Nanobody variants against NusB

Target, bacterial antitermination protein NusB: MSQKYHFQAVIESAGGGGAFVIIPFDVEKVFGQKRVKIRATIDGEPYRGTLVRMGTPHHMLLVLKEIREKIGKSFGDEVTIEFEEDLETRQVVIPADLQQAFKAAPAAQAFFNRLSYSHQREYVNWIAEAKREQTRQSRIQRTIEMLIQGKSEH

Starting nanobody, numbered sequentially: EVQLVESGGGLVQPGGSLRLSCAASGFTFSSYLMAWYRQAPGKGRELVAGIALDDVTGYADSVKGRFTISRDNAKNTLYLQMNSLRPEDTAVYYCAADSDNGGFEEEDFDYWGQGTLVTVSS

Here is the predicted structure of the unmutated complex.
Amino acid sequence: MSQKYHFQAVIESAGGGGAFVIIPFDVEKVFGQKRVKIRATIDGEPYRGTLVRMGTPHHMLLVLKEIREKIGKSFGDEVTIEFEEDLETRQVVIPADLQQAFKAAPAAQAFFNRLSYSHQREYVNWIAEAKREQTRQSRIQRTIEMLIQGKSEH
Amino acid sequence: EVQLVESGGGLVQPGGSLRLSCAASGFTFSSYLMAWYRQAPGKGRELVAGIALDDVTGYADSVKGRFTISRDNAKNTLYLQMNSLRPEDTAVYYCAADSDNGGFEEEDFDYWGQGTLVTVSS
Repeated sequence: MSQKYHFQAVIESAGGGGAFVIIPFDVEKVFGQKRVKIRATIDGEPYRGTLVRMGTPHHMLLVLKEIREKIGKSFGDEVTIEFEEDLETRQVVIPADLQQAFKAAPAAQAFFNRLSYSHQREYVNWIAEAKREQTRQSRIQRTIEMLIQGKSEH
Repeated sequence: EVQLVESGGGLVQPGGSLRLSCAASGFTFSSYLMAWYRQAPGKGRELVAGIALDDVTGYADSVKGRFTISRDNAKNTLYLQMNSLRPEDTAVYYCAADSDNGGFEEEDFDYWGQGTLVTVSS
């Protein structure tokens, strides 16, 4: 059961048309981590994302244009934020043929599982981009080889 | 292969301007969180500017008002416009990318360029 946080904040401009609110407490101290995934409501409108810090001591919650349009608010307006930590683990969907290749190469699978989501996704995307089956199978074989060699990117 | 290639560095006098570019390949550019970092001689790498989803931007206090981060998603290119340059801006500037949108801490970025040197000297 995650703790919920509730506060009011003013929508601020980041230039370029982007908007955010400042989190009014020390996120790293409260959560014990610099990177906190959340699910939230912004004036009741659902939002799911990550609290960000961009060279400042305070974390920010993005207020996307789509959300601002739905709630009828803009820069300088106050919103009510409710959020909780999103504990759902992100998973890359591994295609069946790559999964079969992993069964034959447990060391490659173990290394792949330790990679960041971004690195896992880039390997899977590279395989998926192949237009011909022969190329796809070659990329699967190459992926296994690189993972055995401890390479984080193809 | 994800690649980030910086360009536009060089020697400039104080008060001058430079525009850095970072050409990106191997990923869907618009879904990535992007940043410029810099490392001065003998110092750690520090965030200069970041650009997140919906083009939310942020800047280090030392460059705010002088530097502008932007990107062109059609060209897969990240930019840093640097105006009113000072000797303390001398550093190797790095482009960084992360698809997880996990924040702008150095450890959050999985992809880094080789860097481009900016020298500001009187």

Every structure and outcome described here is computed, not measured.

1. What follows from changing binder aspartate 54 to glutamate in CDR2, and glutamates 105 and 106 to aspartate in CDR3?

Result: The variant ranks far better than the start and becomes the reference. Glu54 keeps aspartate's contacts with target Leu64 and the Lys65 backbone, and adds a salt bridge to Arg68, packing against Lys65 and a backbone hydrogen bond with Gly18. Binder position 105 leaves target Lys34, and position 106 has no lasting partner either way. Glutamate's longer reach plausibly helps, but this step does not isolate it.

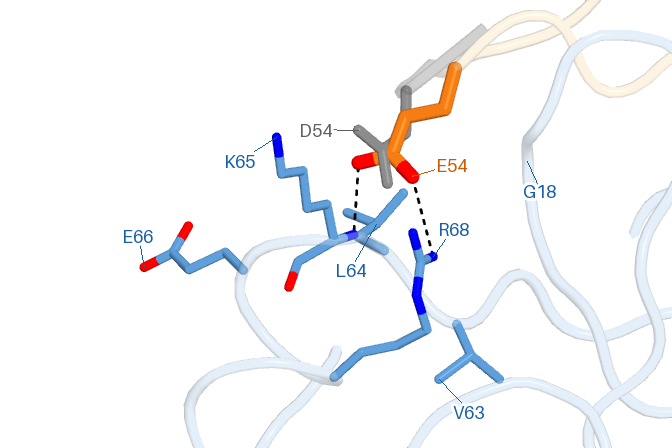
Aspartate 54 to glutamate near target Leu64, Lys65 and Arg68, with the old side chain gray, the new one orange and target residues blue. Here and below, any dashes link polar atoms that lie close in one sampled model; the text goes by what most predictions agree on, which may be fewer bonds.

2. How does the binder fare with phenylalanine 104 to valine and aspartate 105 to glutamate, both in CDR3?

Result: It is predicted to bind more tightly, and both edits carry forward. Val104 retains a backbone hydrogen bond with target Arg53 and now rests against Lys34. Binder Glu105 forms a salt bridge with target Arg53, which aspartate only grazes. Either edit could be responsible.

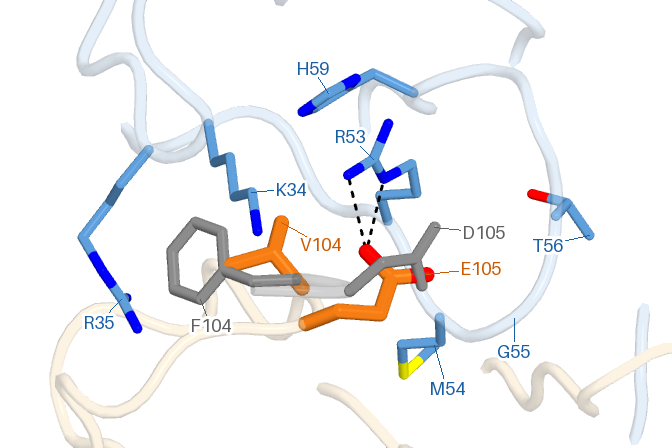
Phenylalanine 104 to valine and aspartate 105 to glutamate, near target Lys34 and Arg53.

3. What about leucine 33 to tyrosine in CDR1, with glutamate 54 to leucine and tyrosine 59 to arginine in CDR2?

Result: This ranks far worse, so the reference stays. No reliable complex is predicted. In the reference, binder Leu33 and Tyr59 both meet target Met54, and binder Glu54 pairs with target Arg68. Leucine cannot make that salt bridge, though any of the edits may contribute.

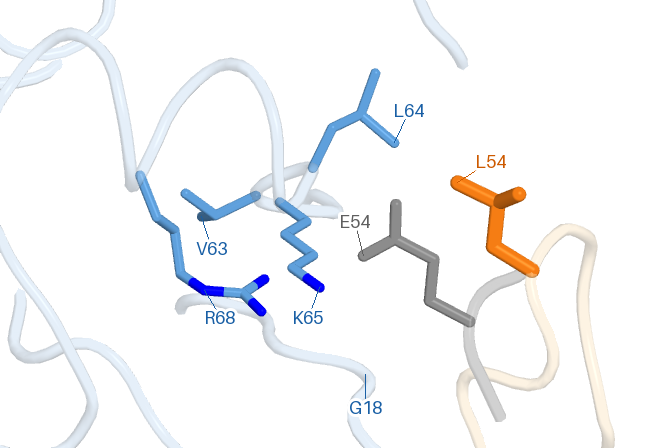
Glutamate 54 to leucine, near target Leu64, Lys65 and Arg68.

4. What does valine 56 to phenylalanine do in CDR2?

Result: The edit is expected to reduce affinity and is dropped. Val56 nestles against target Gly18, Ala19, Phe20 and Leu62. The ring keeps the last two but trades the others for Ala14, Val52 and Met60, while binder Gly102 loses its backbone bond to target Arg53. Extra bulk seems to disturb the surrounding fit.

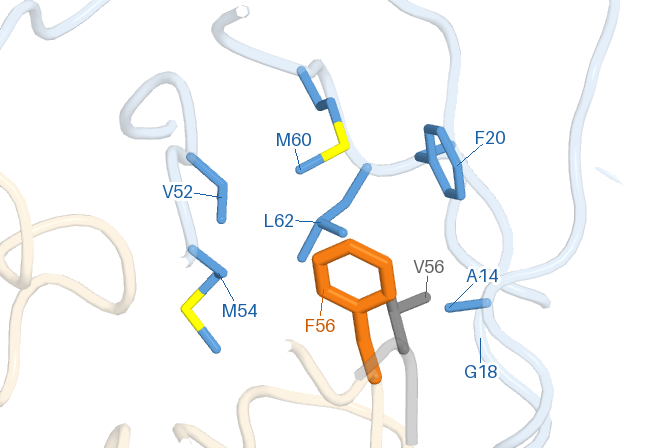
Valine 56 to phenylalanine, near target Phe20, Val52, Met60 and Leu62.

5. How does glutamate 54 to aspartate fare on its own?

Result: It ranks worse, and Glu54 stays. Aspartate preserves the hydrogen bonds and the salt bridge to target Arg68, but no longer lies against Lys65. Because the charge is unchanged, glutamate's extra methylene probably matters for packing and loop placement.

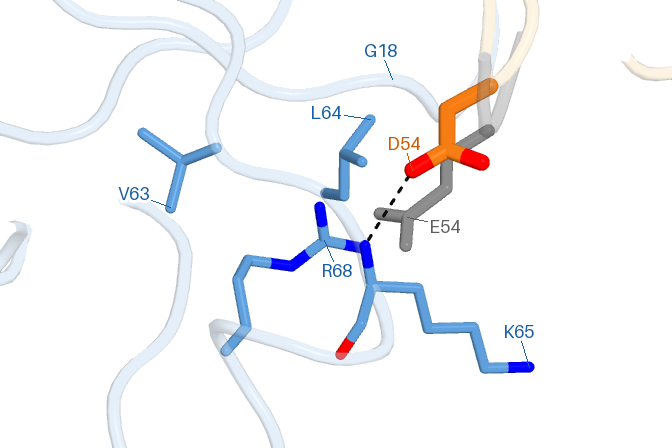
Glutamate 54 to aspartate, near target Gly18, Lys65 and Arg68.

6. What is the effect of serine 99 to arginine in CDR3?

Result: Tighter binding is predicted, and Arg99 joins the reference. Neither side chain holds a lasting contact with the target, so direct interactions do not explain the gain. Elsewhere, binder Leu53 meets target Leu62 and binder Glu105 forms a salt bridge with target Lys34, while some bonds to target Arg35 disappear. The effect may be indirect.

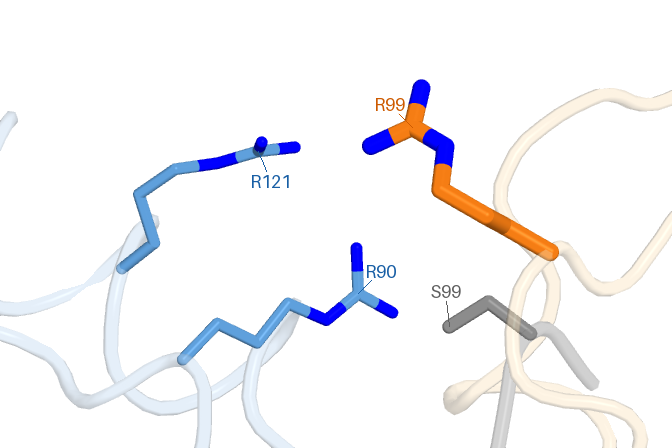
Serine 99 to arginine, with target Arg90 and Arg121.

7. What happens with threonine 57 to leucine in CDR2, plus glycine 103 to tyrosine and aspartate 108 to leucine in CDR3?

Result: Binding is predicted to weaken, and the reference stands. The binder shifts, with position 57 moving from target Gly15 to Gly16. Binder Tyr103 gains packing against target Lys34, Arg53 and His59, but binder Leu108 cannot keep aspartate's salt bridge to target Arg35. Binder Asp100 loses its bridge to that arginine too. Lost charge pairing may outweigh the added packing.

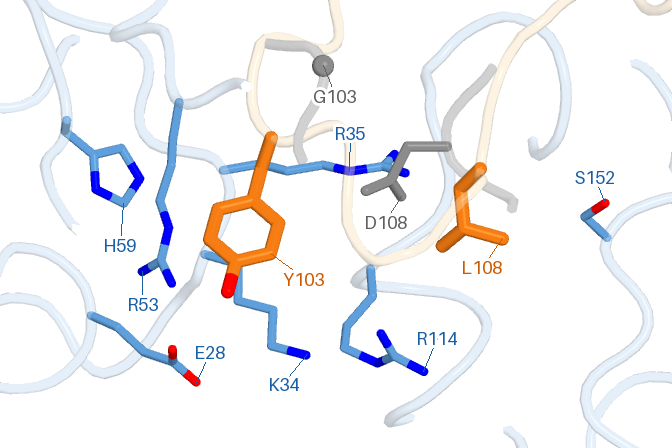
Aspartate 108 to leucine and glycine 103 to tyrosine near target Lys34, Arg35 and Arg53, with the old binder overlaid on the new pose.

8. How do aspartate 98 to asparagine and arginine 99 to serine fare together in CDR3?

Result: The pair ranks far worse and is discarded. Neutral Asn98 only brushes target Arg35, where aspartate forms a salt bridge, while binder Ser99 gains a hydrogen bond to target Ser118. Undoing step 6 probably explains part of the decline, and the missing bridge may add to it.

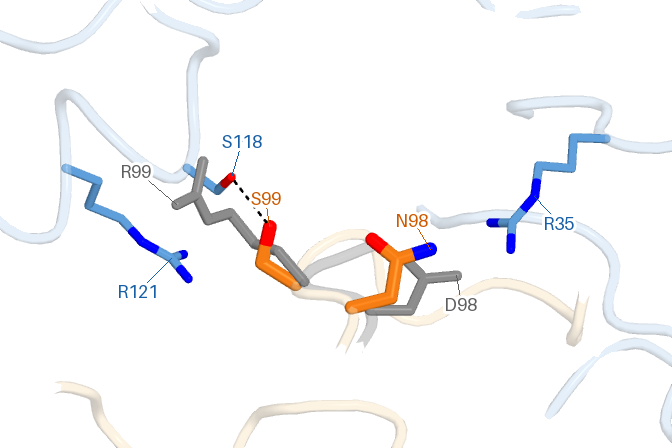
Aspartate 98 to asparagine and arginine 99 to serine near target Arg35 and Ser118, with the binders overlaid.

9. What comes of leucine 53 to methionine in CDR2?

Result: Affinity is expected to fall sharply, so Leu53 stays. Methionine leans on target Leu64 instead of Leu62, and binder Gly102 and Val104 lose contacts with target Arg53. Both side chains are hydrophobic, which suggests that leucine's branched shape helps seat the binder.

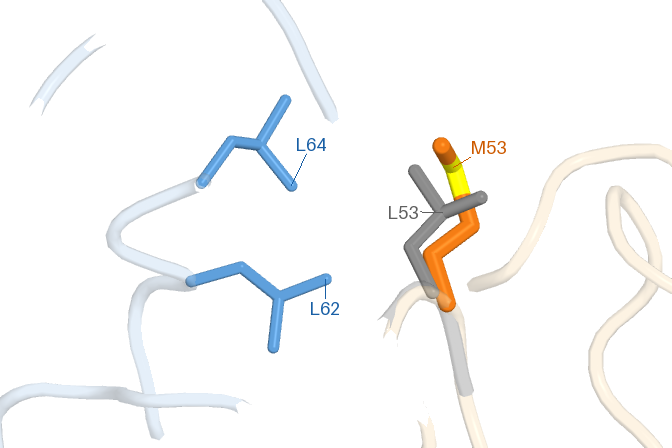
Leucine 53 to methionine, near target Leu62 and Leu64.

10. What if valine 56 to phenylalanine comes with glutamate 107 to aspartate in CDR3?

Result: The variant ranks far worse, and neither edit is kept. Phe56 again gives up target Gly18 and Ala19, and binder Leu53 parts from target Leu62. Binder position 107 has no stable partner in either form. Step 4 makes the ring a likely contributor, without clearing Asp107.

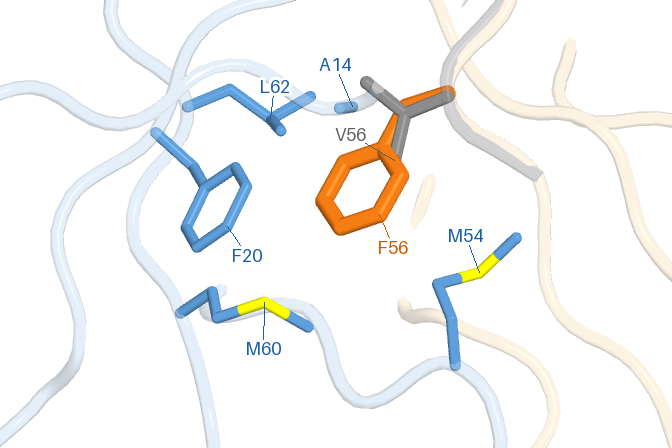
Valine 56 to phenylalanine near target Phe20, Met54 and Leu62, with the binders overlaid.

11. How does tyrosine 59 to valine in CDR2 compare?

Result: It ranks about the same, and the reference keeps Tyr59. Both side chains merely skim target Met54 and Gly55, so the aromatic ring appears to add little.

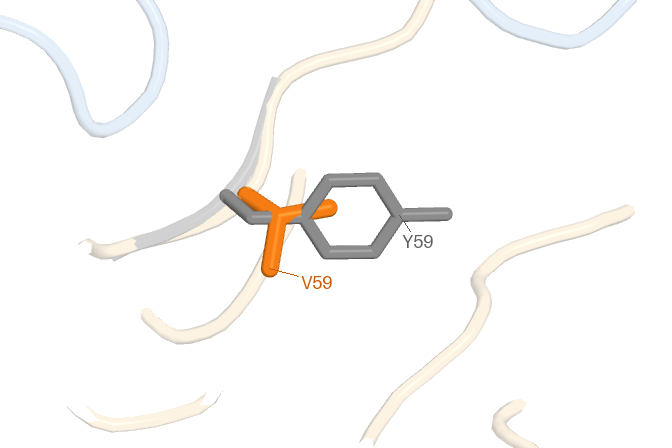
Tyrosine 59 to valine, with the binders overlaid and no target residue near enough to draw.

12. What follows from leucine 53 to tryptophan with glutamate 107 to asparagine?

Result: Predicted binding is far weaker, leaving the reference unchanged. The variant cannot be placed reliably on the target. Tryptophan may be too large for leucine's spot beside target Leu62, although an effect of removing the charge at binder position 107 cannot be excluded.

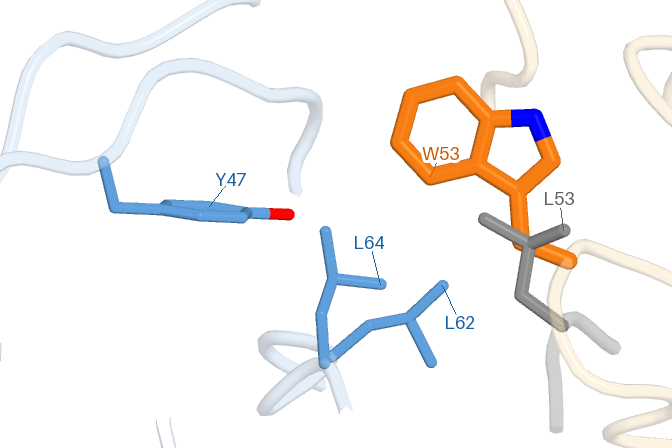
Leucine 53 to tryptophan, near target Tyr47, Leu62 and Leu64.

13. What about threonine 57 to isoleucine in CDR2 and asparagine 101 to aspartate in CDR3?

Result: Together they are expected to reduce affinity greatly, and both are dropped. Ile57 loses threonine's packing against target Gly15. Binder position 101 drifts from the edge of target Thr50, Leu51 and Val52 toward Lys37 and Arg90 without forming a salt bridge. Binder Asp55, Asp100 and Gly102 lose backbone hydrogen bonds, suggesting that both loops are unsettled.

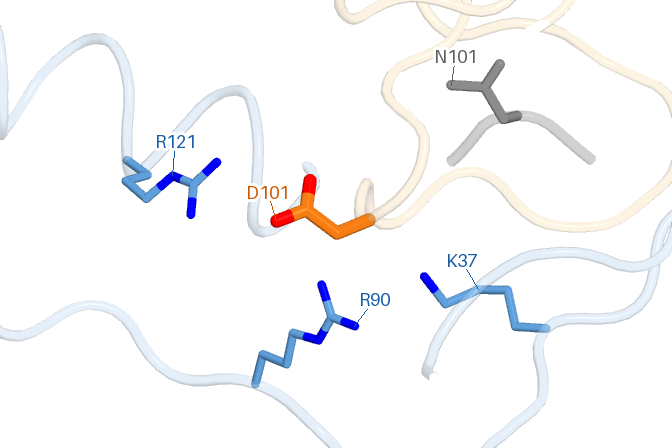
Asparagine 101 to aspartate near target Lys37 and Arg90, with the binders overlaid.

14. How does glutamate 54 to aspartate fare now that the binder carries Arg99?

Result: It ranks far worse, and Glu54 remains. As in step 5, the salt bridge to target Arg68 survives while packing against Lys65 is lost. Neighbouring binder Asp55 also loses its backbone bond with target Gly16. Length again seems to matter alongside charge.

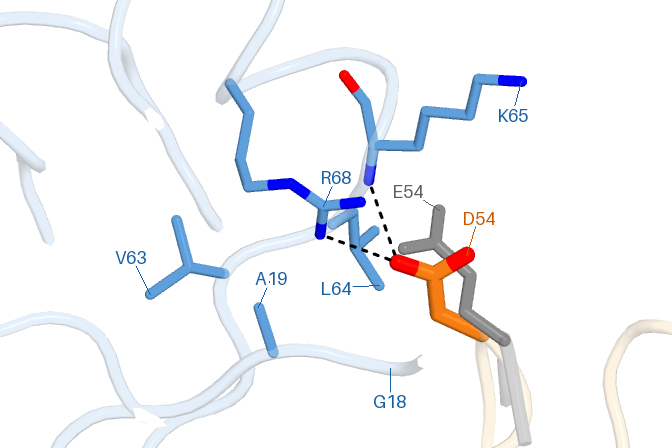
Glutamate 54 to aspartate, near target Leu64, Lys65 and Arg68.

15. What does aspartate 100 to glycine do in CDR3?

Result: The variant is predicted to bind far more weakly and is not kept. No dependable pose emerges. In the reference, Asp100 forms salt bridges with target Arg35, Lys37 and Arg90, and its backbone bonds to Thr50. Glycine likely leaves that basic cluster without a key partner and may loosen the loop.

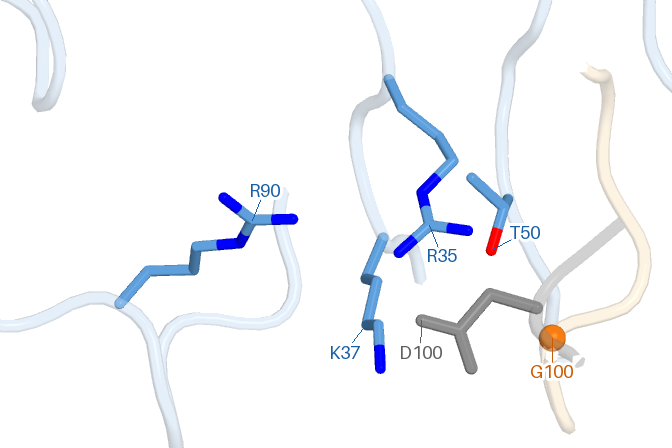
Aspartate 100 to glycine, near target Arg35, Lys37, Thr50 and Arg90.

The best design is the reference from step 6: EVQLVESGGGLVQPGGSLRLSCAASGFTFSSYLMAWYRQAPGKGRELVAGIALEDVTGYADSVKGRFTISRDNAKNTLYLQMNSLRPEDTAVYYCAADRDNGGVEDEDFDYWGQGTLVTVSS

It ranks far better than the start and has a confidently predicted interface. Its net edits are aspartate 54 to glutamate, serine 99 to arginine, phenylalanine 104 to valine and glutamate 106 to aspartate.

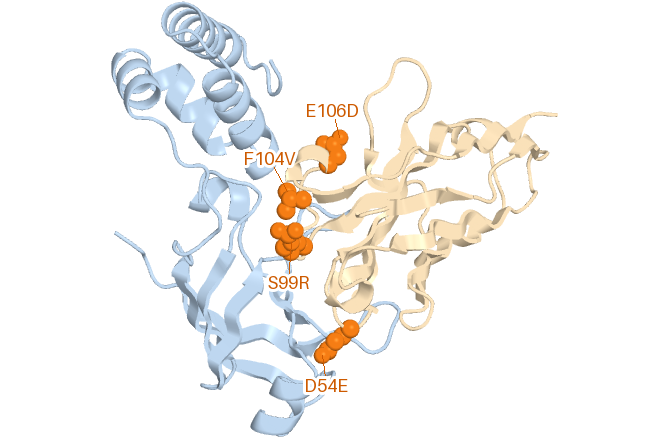
The final complex, with the target pale blue, the binder pale orange and side chains that differ from the start as orange spheres.

Against NusB, the predictions favor acidic side chains facing basic patches. Binder Asp100 meets target Arg35, Lys37 and Arg90, supported by binder Asp98 and Asp108 at target Arg35. Binder position 54 favors glutamate, long enough to lie against target Lys65 while pairing with Arg68.

They also favor branched aliphatic side chains at binder Leu53 and Val56, beside target Leu62. Binder Val104 and Glu105 are favored as a pair near target Lys34 and Arg53, and binder Arg99 helps without a clear contact. Binder position 59 tolerates valine.

The predictions argue against removing those acids, shortening binder Glu54, putting longer or aromatic side chains at binder positions 53 and 56, or disturbing the backbone hydrogen bonds to target Gly16 and Arg53.